User: What surface of the target does this nanobody cover?

Advisor: It covers several strands and neighbouring loops of a DUF3168 domain-containing protein from Paenarthrobacter. The structures and binding outcomes here come from computation, not measurement.

User: These are the starting sequences, numbered sequentially along each chain rather than by an antibody scheme.

Target: MASLPSALLWLIEYLDNNLTEEVRGEVPRNRPTVFVMVTTAGGDDRTSVTAAPQLLVESWADTILNAEALARKVDGLVGAAHGVTIDGVYCKGARRFGLPYESPVPESDAARYRQLVSLTFRRTE

Nanobody: QVQLQESGGGLVQAGGSLRLSCAASGSDSSPFAYGWYRQAPGKQREFVAISFEKDETYAGSVKGRFTISRDNAKNTVYLQMNSLEPEDTAVYYCNVAINGQNYWGQGTQVTVSA

Computed backbone of the complex, before any changes:
């Protein structure tokens, strides 16, 4: 029985298809000035993994205003993800926790906004 | 069905303290993340604080004065608000993420008089 694909990889591909900014699963060694990063936000409950893991989406930029603008664009794209199919995987729902919020990067001049999101999927035939 | 019970708001003089609470019930799953937001009259809702995993992040305007904390056994989040200023006057909302779902409280009024 085929398992559903990684929610992380699906969201990276979705955002990458819809943004001109680079979308990554980790901070790149040669960091772009403006980029989006998506990582798995862990849960502390084994049973919550079976439902819909949380993803952490970060919008990085050179200024707070630019990071906020990117975060608003990302927020809109996540809100529009339901109904989209990528490689046979249909997004049944996309939920945003709260609003994008400023989260300064320790020991860096980079500006960063963060948002927790969760996606649910099904396979298409 | 998830229910959120907010409490702890009220009227306080500048320099005073209040502690807000928000308890989540009605779900088999534990909350993953808790947040506090606030909305002053005529303004948009703004971020105050968030707690998920070991990460606690605060809005710059409240950092050092406000502390978010959680009691996982009670599925409850708290916001300890110290050194309150008139500019902190707002309706405060808790926001809770449970099992991929996002829930907002009804809000509790905090009023800080000069």

Each mutant alters the binder and is compared with the baseline, the best design so far. Does aspartate 55 to alanine give a tighter hold?

Advisor: Seemingly not; the predicted grip loosens sharply. In CDR2, Asp55 forms a salt bridge with the target's Arg114. Alanine cannot pair with that charge, which may explain why the mutant has no reliable pose.

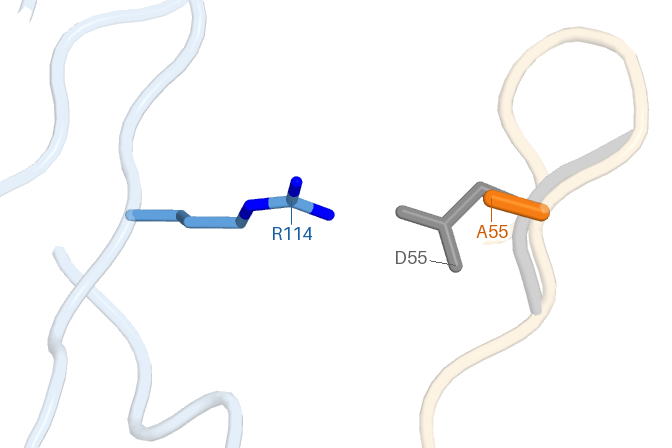
Aspartate 55 to alanine, overlaid on the baseline pose near Arg114, with the old side chain gray, the new one orange and target residues blue. Only one of the repeated predictions is pictured each time, with dashes for its possible hydrogen bonds; some don't hold up in repeat predictions, and the text doesn't count them.

User: Is binding impaired by phenylalanine 32 to tryptophan with threonine 57 to asparagine?

Advisor: Yes, it is predicted to be. Phe32 in CDR1 rests against the target's Ala41, Gly42, Gln54 and Leu116, and Thr57 in CDR2 against its Tyr101 and Ser103. The mutant's placement is uncertain, and either mutation could be responsible.

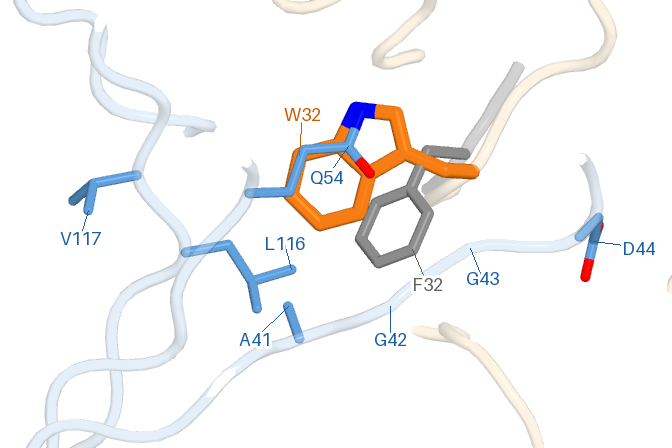
Phenylalanine 32 to tryptophan near the target's Ala41, Gly42, Gln54 and Leu116.

User: How would binding shift with phenylalanine 32 to tryptophan alone?

Advisor: It would likely weaken, again without a dependable pose. Tryptophan is enough to cause a loss, perhaps because its double ring is too bulky for the spot phenylalanine fills.

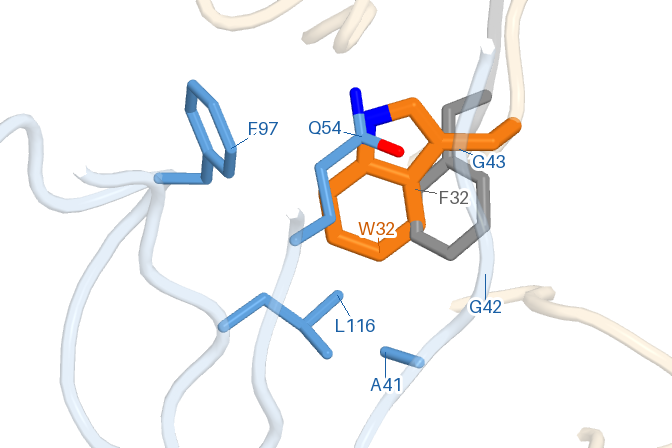
Phenylalanine 32 to tryptophan beside the target's Ala41, Gln54, Phe97 and Leu116.

User: I need a binder at least as good as the baseline. Does tyrosine 34 to methionine with threonine 57 to asparagine clear that bar?

Advisor: No, it falls far short in the prediction, with no convincing pose. Tyr34 in CDR1 only grazes the target's Phe97, so its contacts explain little. It might support the nanobody's own fold, but the mutations aren't separated here.

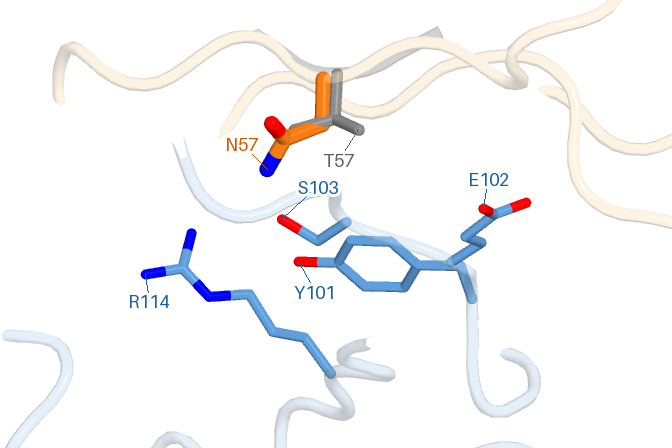
Threonine 57 to asparagine near the target's Tyr101 and Ser103.

User: Can I order threonine 57 to asparagine with glutamine 101 to aspartate without worrying about losing binding?

Advisor: Yes, predicted binding improves. Asn57 still lies against the target's Tyr101 and now hydrogen-bonds to its Ser103. In CDR3, Gln101 touches and hydrogen-bonds to the target's Arg95, while the negatively charged Asp101 makes a salt bridge with it. Either could supply the gain, and both enter the baseline.

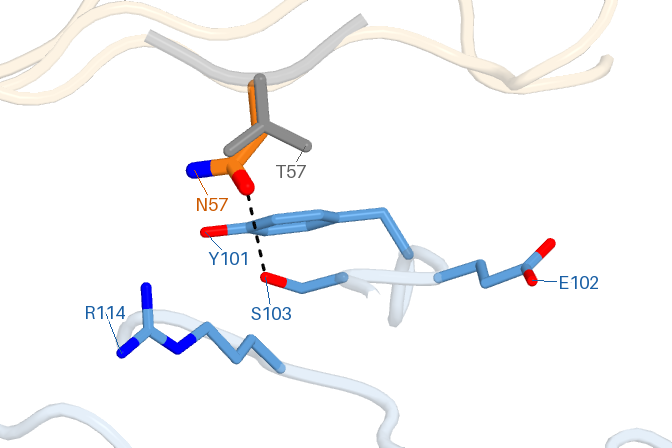
Threonine 57 to asparagine beside the target's Tyr101, Glu102 and Ser103.

User: Tell me plainly whether asparagine 57 to tyrosine helps or harms.

Advisor: It harms predicted binding badly, leaving no trustworthy pose. Threonine and asparagine both fit beside the target's Tyr101 and Ser103, so a large ring may crowd that loop.

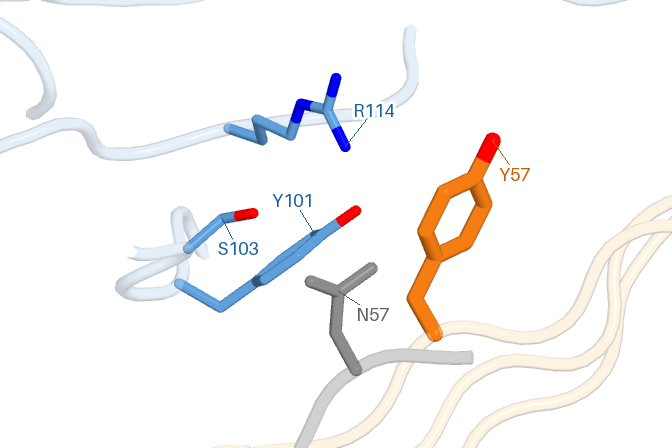
Asparagine 57 to tyrosine near the target's Tyr101, Ser103 and Arg114.

User: Does tyrosine 34 to lysine with asparagine 95 to lysine hold the target more tightly?

Advisor: Seemingly not; the modelled grip is far looser and the pose unresolved. Tyr34 skims the target's Phe97, while Asn95 in CDR3 sits against that ring and hydrogen-bonds to the target's Gly98 backbone. Long, charged lysines probably suit this nonpolar patch poorly, though neither can be singled out.

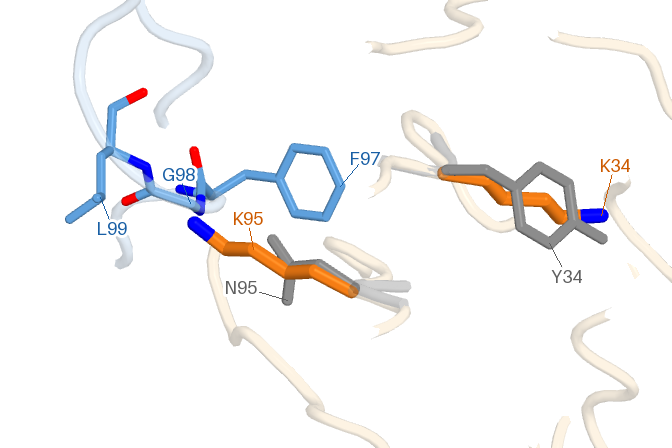
Tyrosine 34 to lysine and asparagine 95 to lysine, overlaid on the baseline pose near the target's Phe97, Gly98 and Leu99.

User: Does glutamate 53 to isoleucine impair binding?

Advisor: Yes, severely, according to the prediction. Glu53 in CDR2 lies along the target's Gly42 and Gly43 and hydrogen-bonds to their backbone. Isoleucine's side chain offers nothing to those polar groups, a plausible reason that no firm pose emerges.

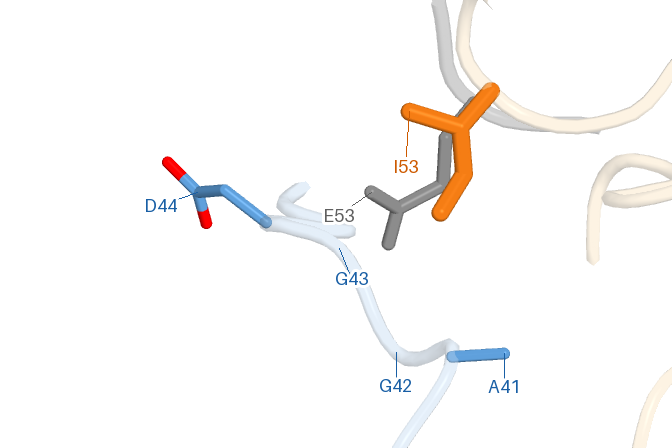
Glutamate 53 to isoleucine beside the target's Gly42 and Gly43.

User: How would binding shift with serine 30 to glutamate and phenylalanine 32 to tyrosine?

Advisor: It would likely weaken greatly, with no credible pose. Ser30 in CDR1 just brushes the target's Arg46, and Phe32 here nestles against its Ala41, Thr47, Gln54 and Leu116. Tyrosine's added hydroxyl may not fit, echoing tryptophan, but the glutamate could also be responsible.

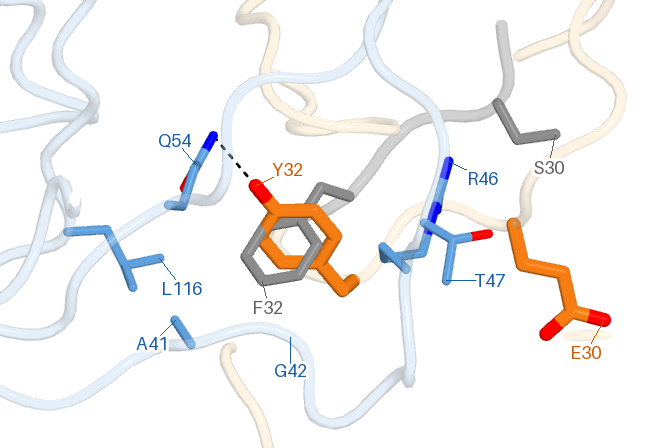
Serine 30 to glutamate and phenylalanine 32 to tyrosine near the target's Arg46, Thr47, Gln54 and Leu116.

User: Does phenylalanine 52 to tryptophan with aspartate 55 to glutamate at least match the baseline?

Advisor: Yes, and it is predicted to surpass it. In CDR2, Trp52 keeps phenylalanine's contacts with the target's Leu56 and Leu116, reaches its Ala41 and hydrogen-bonds to its Tyr101. Asp55 has no stable contact in this baseline, whereas the longer Glu55 forms a salt bridge with the target's Arg114, leans on Tyr101 and hydrogen-bonds to Tyr101 and Ser103. The binder's Asn57 gives up its contacts with those last residues. Both mutations are carried forward.

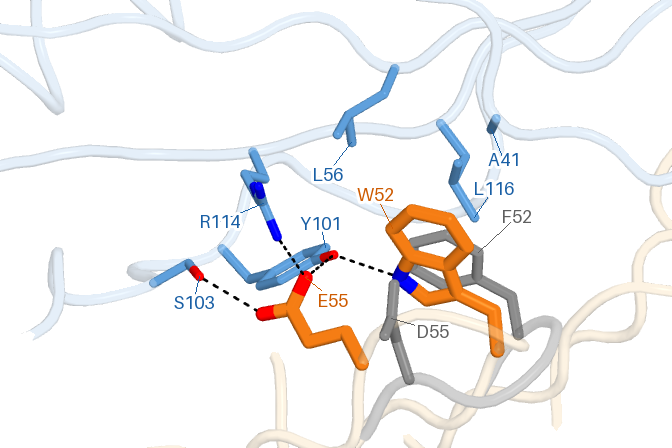
Phenylalanine 52 to tryptophan and aspartate 55 to glutamate among the target's Leu56, Tyr101, Arg114 and Leu116.

User: Can I order glycine 35 to serine with asparagine 57 to aspartate without losing binding?

Advisor: Yes, predicted binding holds about steady. Gly35 in CDR1 grazes the target's Phe97, and serine makes no lasting contact. Asn57 hydrogen-bonds to the target's Glu102 backbone, while Asp57 bonds to its Tyr101 and Ser103 and pairs with its Arg114. The binder's Phe32 gains contact with Phe97, but Ala33 and Ile50 lose theirs, and Trp52 loses its hydrogen bond. These changes may cancel, and the baseline stays.

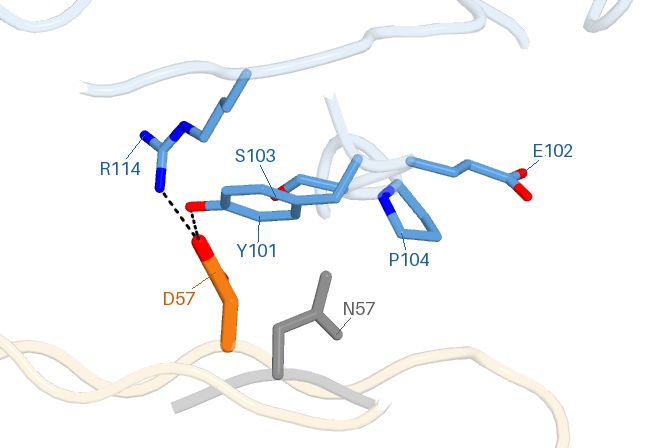
Asparagine 57 to aspartate beside the target's Tyr101, Ser103 and Arg114.

User: Does alanine 33 to serine help or harm?

Advisor: It helps, by the prediction, and joins the baseline. Ala33 in CDR1 presses on the target's Phe97, while serine only brushes Phe97 and Leu116, so direct contacts don't explain the gain. The interface may settle differently: the binder's Glu53, Asn57 and Asn102 gain contacts with the target's Gly42, Tyr101 and Gly98, respectively. Meanwhile, Ile50 and Asn95 ease off Phe97, and Glu55 loses its bond to Ser103.

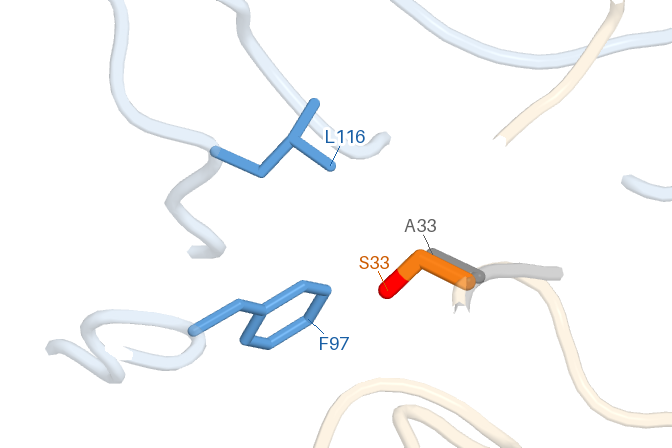
Alanine 33 to serine near the target's Phe97 and Leu116.

User: Does glutamate 55 to methionine tighten the hold?

Advisor: Seemingly not; the computed grip loosens greatly and the pose becomes unreliable. Methionine has similar reach but cannot replace the salt bridge to the target's Arg114 or the hydrogen bond to its Tyr101. Together with the alanine mutant, this suggests a preference for negative charge here.

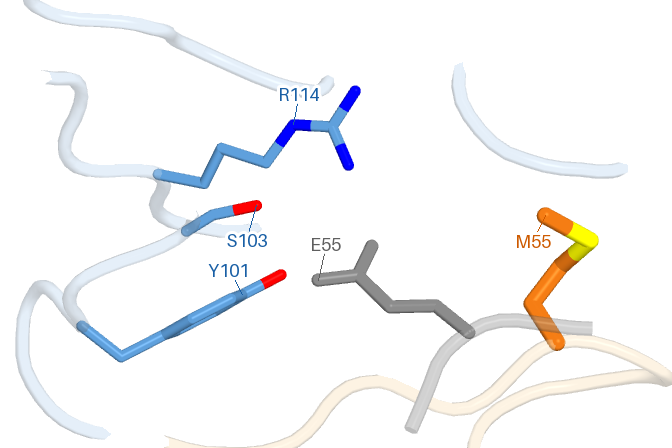
Glutamate 55 to methionine near the target's Tyr101, Ser103 and Arg114.

User: Is binding impaired by asparagine 95 to serine?

Advisor: Yes, the predicted loss is large. Asn95 now only skims the target's Phe97 and Gly98, and serine skims just Gly98. However, the binder's Asp101 stops resting against the target's Arg95, and Asn102 loses its bond to the target's Arg96 backbone. Asparagine may therefore hold CDR3 in shape.

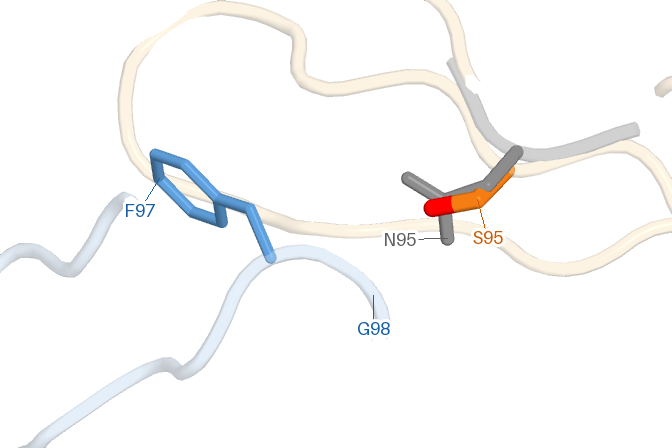
Asparagine 95 to serine beside the target's Phe97 and Gly98.

User: How would binding shift with tryptophan 52 to phenylalanine and asparagine 102 to glycine?

Advisor: It would likely weaken a great deal. Phe52 keeps the target's Leu56 and Leu116 but loses Ala41 and the hydrogen bond to Tyr101. In CDR3, Asn102 bonds to the target's Arg96 and Gly98 backbone and rests on its Phe97, while glycine retains only a faint touch on Phe97. The binder's Asn95 gains a bond to Gly98, but Asp101 sits less closely against Arg95. Either mutation could account for the loss.

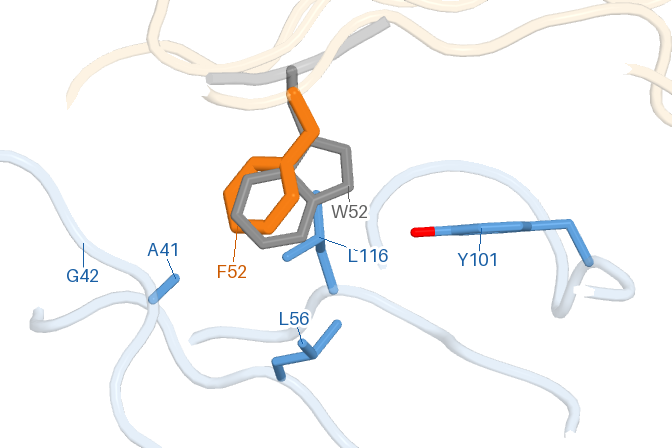
Tryptophan 52 to phenylalanine near the target's Ala41, Leu56, Tyr101 and Leu116.

User: Does tryptophan 52 to phenylalanine alone meet the baseline?

Advisor: No, it is predicted to fall far short, with no secure pose. Although earlier baselines accommodate phenylalanine, this one seems to depend on tryptophan's broader ring and its NH, which can donate a hydrogen bond to the target's Tyr101.

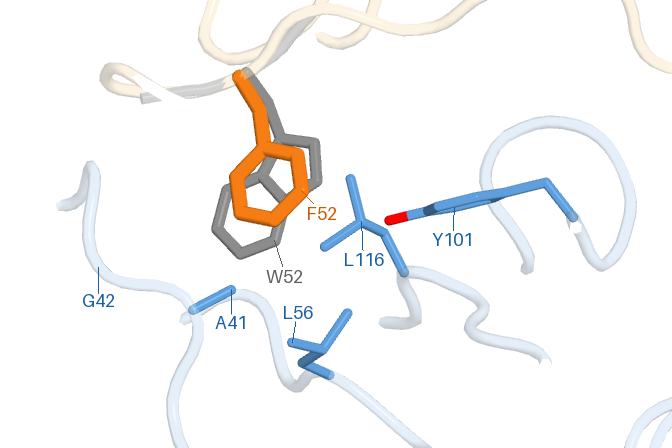
Tryptophan 52 to phenylalanine among the target's Ala41, Gly42, Leu56, Tyr101 and Leu116.

User: Which design is best overall?

Advisor: It is the one carrying alanine 33 to serine, phenylalanine 52 to tryptophan, aspartate 55 to glutamate, threonine 57 to asparagine and glutamine 101 to aspartate. It is predicted to bind far better than the start, with a confidently modelled interface.

Its sequence is: QVQLQESGGGLVQAGGSLRLSCAASGSDSSPFSYGWYRQAPGKQREFVAISWEKEENYAGSVKGRFTISRDNAKNTVYLQMNSLEPEDTAVYYCNVAINGDNYWGQGTQVTVSA

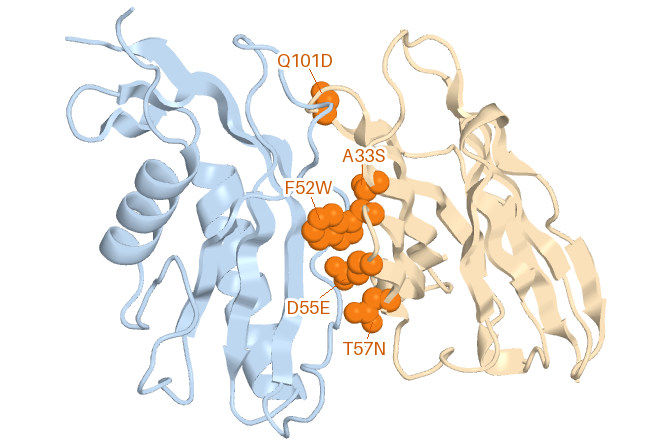
The whole final complex, with the target pale blue, the binder pale orange and side chains that differ from the start as orange spheres.

User: What does this target want from a binder?

Advisor: The predictions favor aromatic rings over the target's Ala41 and Leu116, with phenylalanine at binder position 32 and tryptophan at 52. They favor acidic side chains facing its arginines: Glu55 for Arg114 and Asp101 for Arg95, although the latter is never tested alone.

Polar groups suit the target's exposed backbone, with the binder's Glu53 at the glycine loop and Asn102 at Arg96 and Gly98, probably supported by Asn95. Serine is preferred to alanine at 33, and a compact polar side chain suits 57. The framework's Tyr37, Arg45, Phe47 and Trp104 cover the target's Gly98, Leu99 and Tyr101, though no mutant probes them.

The predictions argue against larger rings at 32, tyrosine at 57, nonpolar side chains at 53 or 55, serine at 95 and a return to phenylalanine at 52. Replacing Tyr34 also looks risky, though that evidence comes only from paired mutations.